Biochemist: The target is venom allergen 2 from Solenopsis, the fire ants, possibly just one domain of it.

Target: MKSFVLATCLLGFAQIIYADNKELKIIRKDVAECLRTLPKCGNQPDDPLARVDVWHCAMAKRGVYDNPDPAVIKERSMKMCTKIITDPANVENCKKVASRCVDRETQGPKSNRQKAVNIIGCALRAGVAETTVLARKK

Starting nanobody: EVQLVESGGGLVQAGGSLRLSCAASGSNYRMGLLRWYRQAPGKQRELVASISIGGLTFYVDSVKGRFTISRDNAENTLYLQMNSLKPEDTAVYYCWDLPAGYGSPAYWGQGTQVTVSS

Where is the site?

Structural biologist: It spans mainly the target's Gln44 to Val52 and Gly121 to Leu134, a mix of helix and loop. Numbering is sequential along each chain, without an antibody scheme. All structures and outcomes here are computed rather than measured.

Biochemist: What does Phe58→Trp + Tyr102→Phe do to the nanobody?

Structural biologist: Its Phe58, in CDR2, rests against target Glu130; Tyr102, in CDR3, hydrogen-bonds to target Glu105 and contacts Asn118 and Gly121. The modelled interface deteriorates. Trp58 adds a hydrogen bond to Glu130's backbone, but Phe102 makes no lasting contact, perhaps for want of the hydroxyl.

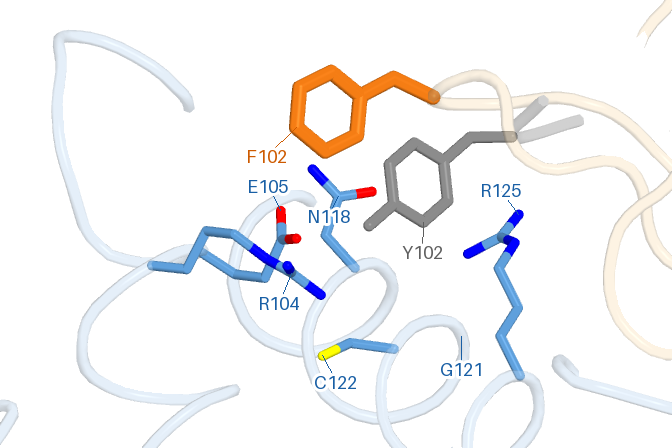
Tyr102→Phe near target Glu105, Asn118 and Gly121, with the old side chain gray, the new one orange and target residues blue. In every panel, a dashed line is a polar contact in that particular model; the discussion ignores those that don't recur across predictions.

Biochemist: And Leu33→Phe, in CDR1?

Structural biologist: Leu33 lies against target Glu130. The variant scores below the parent, our best design so far. The ring also reaches target Leu124, Arg125 and Gly127, so the contacts don't explain the drop.

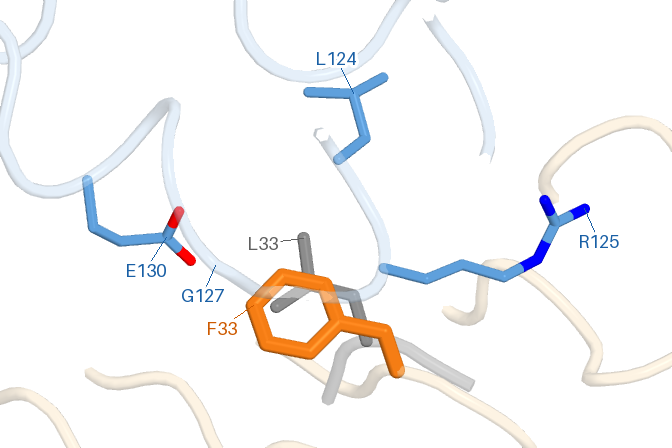
Leu33→Phe beside target Leu124, Arg125, Gly127 and Glu130.

Biochemist: What about Leu33→Glu + Ala100→Ser?

Structural biologist: Leu33 meets Glu130, and Ala100, in CDR3, hydrogen-bonds through its backbone to target Arg125. Predicted binding is much weaker, with no reliable placement of the nanobody. Glu33 might repel Glu130, though the changes aren't separated.

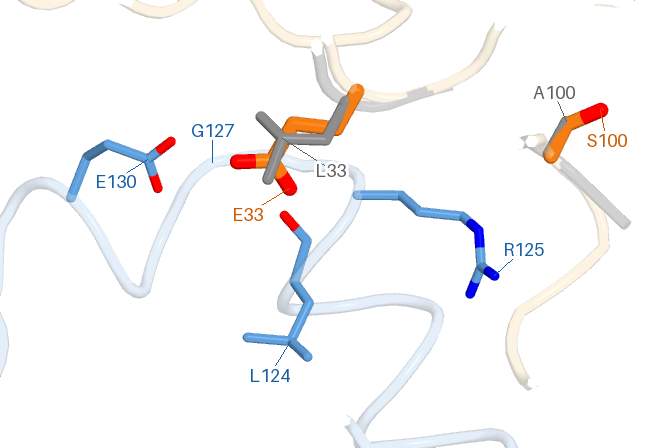
Leu33→Glu + Ala100→Ser laid onto the parent's pose, near target Arg125 and Glu130.

Biochemist: Ser52→Trp + Ile53→Gln, both in CDR2?

Structural biologist: Ser52 sits against target Ala126, while Ile53 leans on Arg125 and shares a backbone-to-backbone hydrogen bond with it. The pair is predicted to be strongly deleterious, and the pose becomes uncertain. Tryptophan may be too bulky for such a close approach.

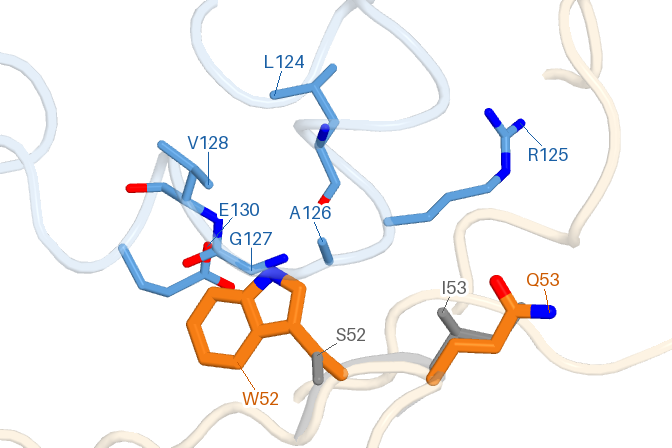
Ser52→Trp + Ile53→Gln laid onto the parent's pose, near target Arg125, Ala126 and Gly127.

Biochemist: How does Arg35→Leu + Ala100→Trp fare?

Structural biologist: Arg35, in CDR1, forms salt bridges with target Asp47 and Glu130; Ala100 has its backbone bond to Arg125. The variant scores far below the parent and finds no convincing pose. Leucine cannot pair with those acids, a plausible cost, but tryptophan may contribute.

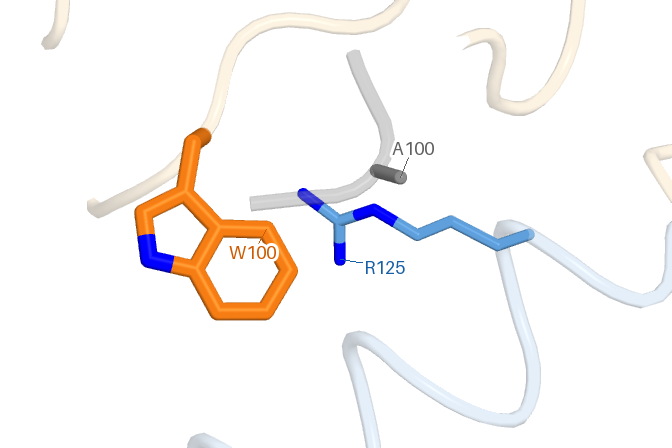
Ala100→Trp laid onto the parent's pose, beside target Arg125.

Biochemist: Leu56→Arg + Tyr102→Lys?

Structural biologist: Leu56, in CDR2, only grazes target Asn93 and Ala126, while Tyr102 hydrogen-bonds to Glu105. The modelled interface improves, making this the parent. Arg56 hydrogen-bonds to target Asn90 and lies along Asn93, and Lys102 forms a salt bridge with Glu105. Both long, basic side chains find polar partners, so either could be responsible.

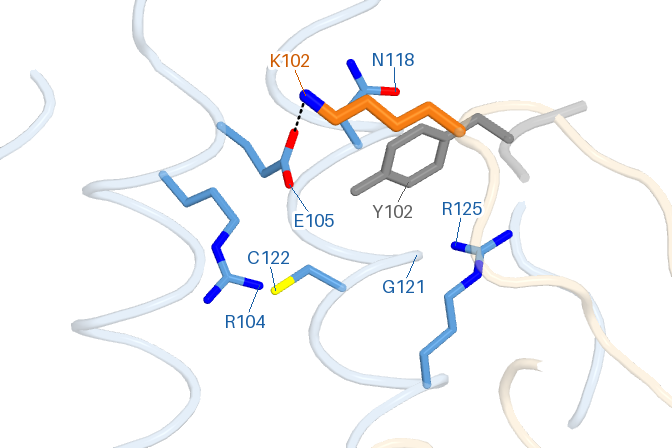
Tyr102→Lys near target Glu105, Asn118 and Gly121.

Biochemist: What happens with Ser52→Glu?

Structural biologist: Ser52 still contacts Ala126. This change is predicted to weaken binding greatly. Glu52 hardly reaches Arg125 or Ala126, the pose shifts, and the nanobody's Ile53 and Gly101 lose their hold on Arg125. A long, charged side chain probably fits poorly here.

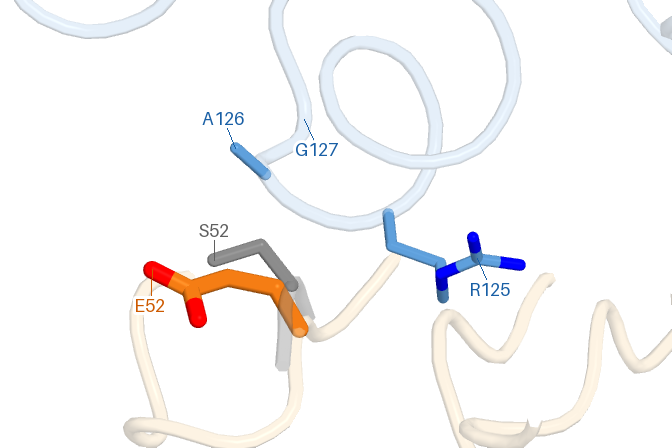
Ser52→Glu beside target Arg125, Ala126 and Gly127.

Biochemist: And Phe58→Trp alone?

Structural biologist: Phe58 rests on Glu130. The change is predicted to be neutral, so the parent stays. Trp58 bonds to Glu130's backbone while Ile53 loses its backbone bond to Arg125, possibly an even trade. That points to Phe102 as the earlier liability, although the parent has since changed.

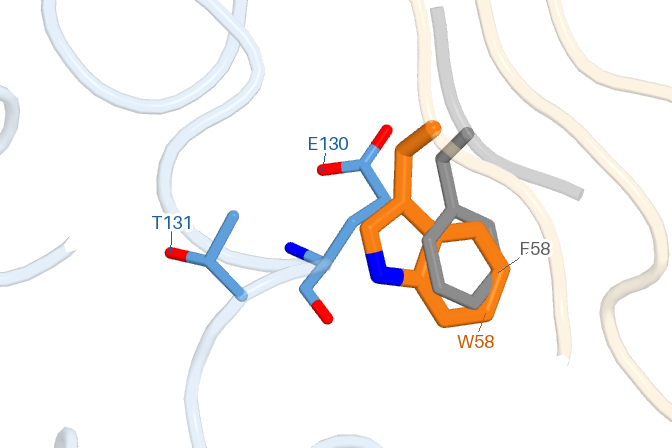
Phe58→Trp beside target Glu130 and Thr131.

Biochemist: What about Ser52→Val?

Structural biologist: It replaces the serine against Ala126. Predicted binding is stronger, and valine is carried forward. Val52 only brushes target Arg125, Ala126 and Gly127. The nanobody's Phe58 gains contact with Thr131, but Leu33 and Ile53 let go of Arg125, so the contacts offer no clear explanation.

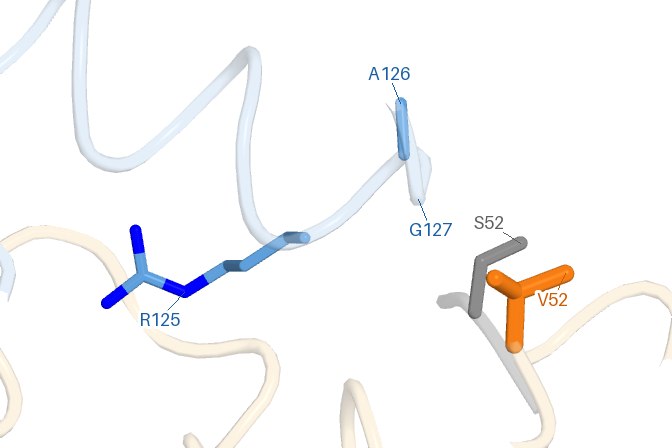
Ser52→Val beside target Arg125, Ala126 and Gly127.

Biochemist: Ser50→Asn + Ser104→Asn?

Structural biologist: Ser50, in CDR2, hydrogen-bonds to Glu130; Ser104, in CDR3, skims Arg125. The variant scores below the parent. Both asparagines keep those contacts, but Leu33 trades Glu130 for Arg125, Arg56 loses its bond to Asn90, and Phe58 leaves Thr131. The larger side chains may nudge their neighbours away.

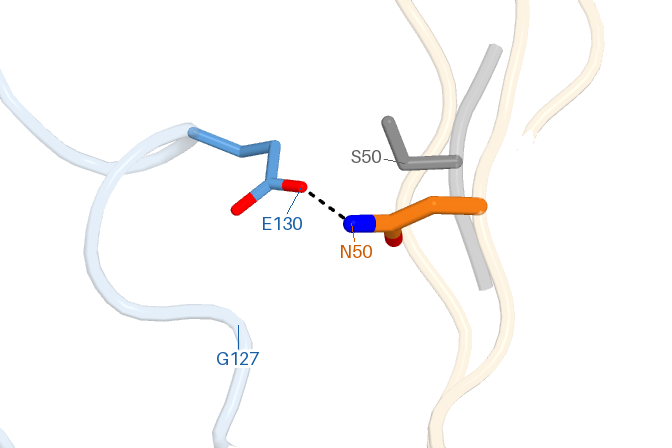
Ser50→Asn beside target Gly127 and Glu130.

Biochemist: How about Val52→Ser + Pro99→Asn?

Structural biologist: Val52 lightly touches Arg125 through Gly127, and the backbone of Pro99, in CDR3, hydrogen-bonds to Arg125. The pair is predicted to strengthen binding and becomes the parent. The pose shifts: Ser52 meets Ala126, and Leu33 and Ile53 regain Arg125, while Gly101 loses its bond there and Arg35 leaves target Leu49. Asn99 has little contact itself. Still, it is the only difference from the earlier Ser52 parent, which this outranks, so it probably helps, perhaps by letting the loop resettle.

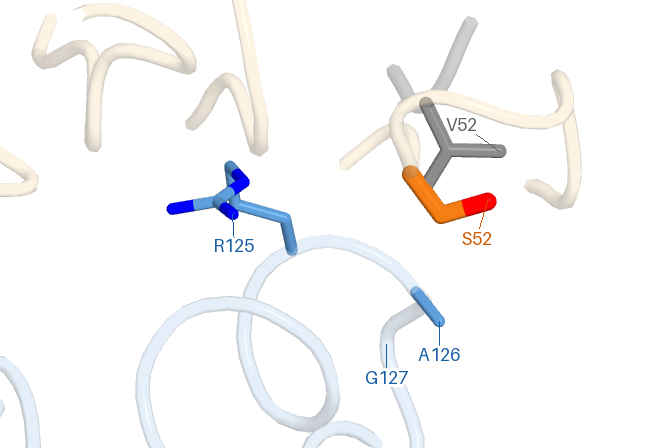
Val52→Ser beside target Arg125, Ala126 and Gly127.

Biochemist: Trp96→Tyr + Ala100→Leu?

Structural biologist: Trp96, in CDR3, covers target Ala50, and Ala100 now just grazes Arg125. The modelled interface deteriorates sharply, leaving no trustworthy pose. Tyrosine may cover Ala50 less well, or leucine may crowd the loop.

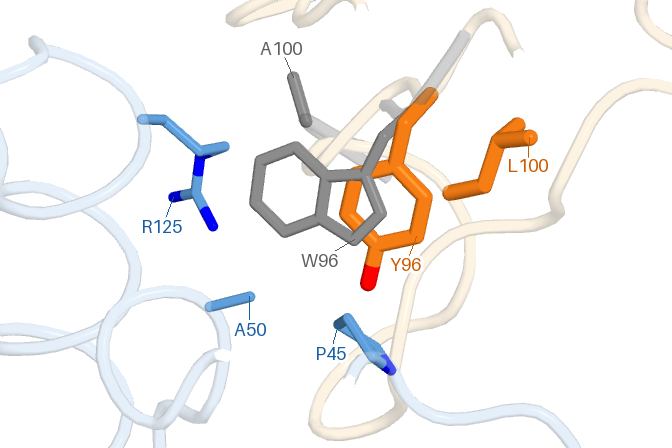
Trp96→Tyr + Ala100→Leu near target Pro45, Ala50 and Arg125.

Biochemist: What does Ser52→Leu + Ser104→Ile do?

Structural biologist: Ser52 touches Ala126, and in this parent Ser104 hydrogen-bonds to Arg125. Predicted binding is far weaker. Leu52 contacts Ala126 and Gly127, but Ile104 finds no stable partner, Ile53 loses Arg125 and Phe58 loses Gly127. Extra length at 52 and the missing hydroxyl at 104 are both plausible causes.

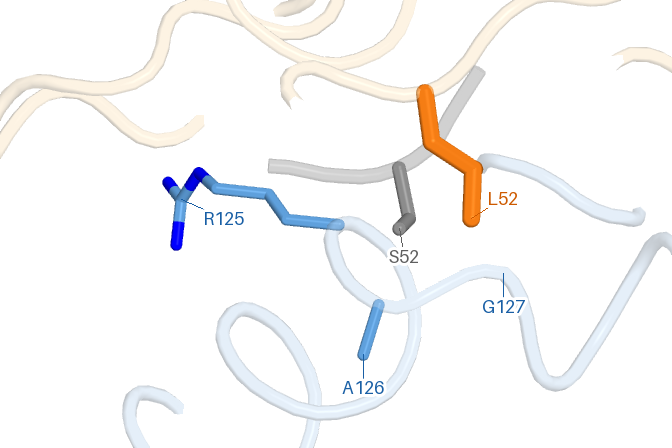
Ser52→Leu beside target Arg125, Ala126 and Gly127.

Biochemist: And Ser50→His + Ala100→Glu?

Structural biologist: Ser50 bonds to Glu130, and Ala100 skims Arg125. Together the changes are predicted to be highly deleterious. His50 keeps the hydrogen bond, and Glu100 lies against Arg125 without a salt bridge. However, Leu33 loses Glu130 and Phe58 loses Gly127 and Thr131. As with asparagine, extra bulk at 50 may displace neighbours.

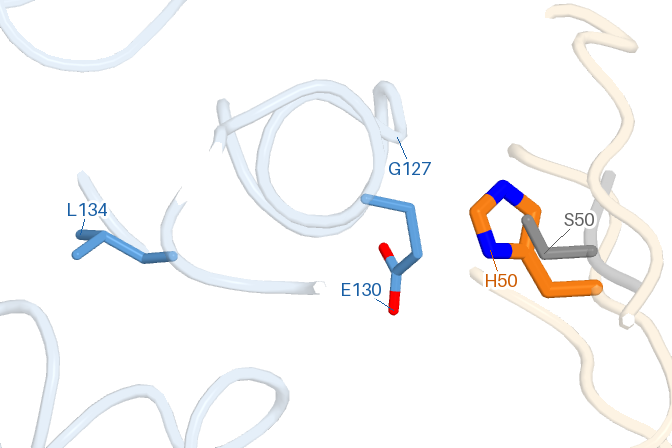
Ser50→His near target Gly127, Glu130 and Leu134.

Biochemist: Ala100→Trp + Ser104→Tyr?

Structural biologist: Both old residues face Arg125, Ala100 loosely and Ser104 through a hydrogen bond. This scores far below the parent. Trp100 leans on Arg125, and Tyr104 bonds to Glu105 and contacts target Asn118, Gly121, Cys122 and Arg125. But the pose moves, separating Arg35 from Asp47, Leu33 from Glu130 and Ser52 from Ala126. The new contacts apparently cannot repay those losses.

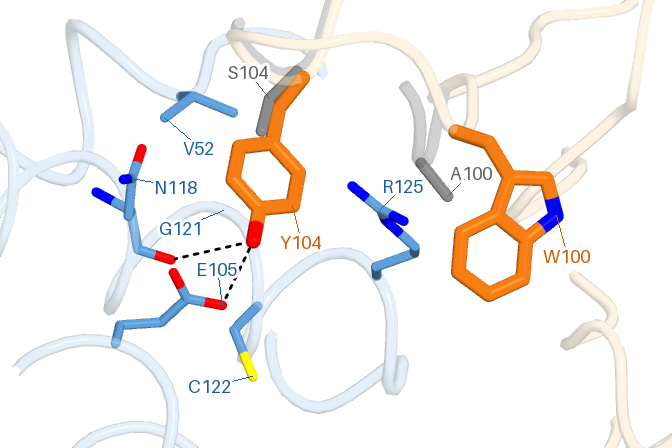
Ala100→Trp + Ser104→Tyr near target Glu105, Asn118, Gly121, Cys122 and Arg125.

Biochemist: What about Asn99→Met + Ala100→Trp?

Structural biologist: Asn99 and Ala100 each make only glancing contact with Arg125. The pair is predicted to weaken binding. Met99 remains peripheral and Trp100 settles against Arg125, which leaves the decline unexplained.

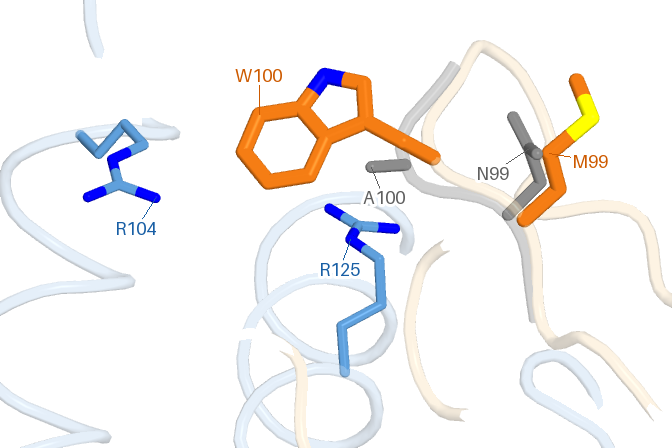
Asn99→Met + Ala100→Trp near target Arg104 and Arg125.

Biochemist: Which design is best overall?

Structural biologist: The one carrying Leu56→Arg + Pro99→Asn + Tyr102→Lys, with serine restored at 52. It scores far above the start, and its interface is confidently predicted.

Final nanobody: EVQLVESGGGLVQAGGSLRLSCAASGSNYRMGLLRWYRQAPGKQRELVASISIGGRTFYVDSVKGRFTISRDNAENTLYLQMNSLKPEDTAVYYCWDLNAGKGSPAYWGQGTQVTVSS

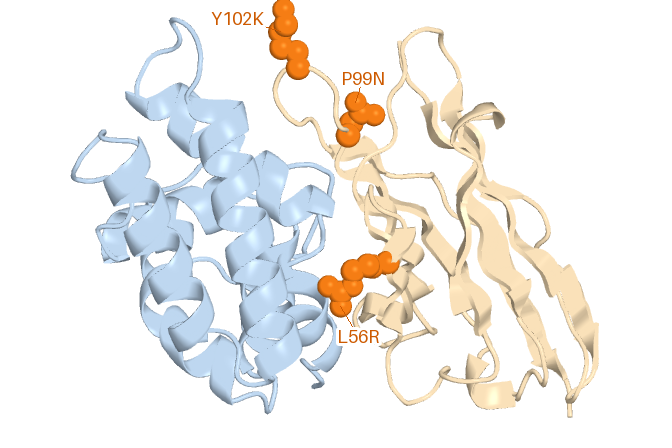
The final complex, with the target pale blue, the nanobody pale orange and side chains that differ from the start as orange spheres.

Biochemist: So what does this target want from a binder?

Structural biologist: The predictions favor polar partners for its acids: the nanobody's Arg35 bridging Asp47 and Glu130, Tyr37 bonding to Asp47, and a small Ser50 bonding to Glu130. Around these they favor hydrophobic cover, with Leu33, Ile53 and Leu98 against target Arg125, Trp96 over Ala50, Trp108 at Pro45, and an aromatic at 58 along Glu130.

They also favor compact serine or valine at 52, Ser104 bonding to Arg125, and asparagine over proline at 99. Arg56 and Lys102 are favored as a pair, though only Arg56 keeps a clear contact, with target Asn90, in the final model.

They disfavor phenylalanine at 33 and glutamate at 52. Larger residues at 50, 100 and 104, and leucine or tryptophan at 52, also look best avoided, though that evidence comes from paired changes. Added contacts alone are a poor guide, especially when they disturb the existing network around target Asp47, Arg125 and Glu130.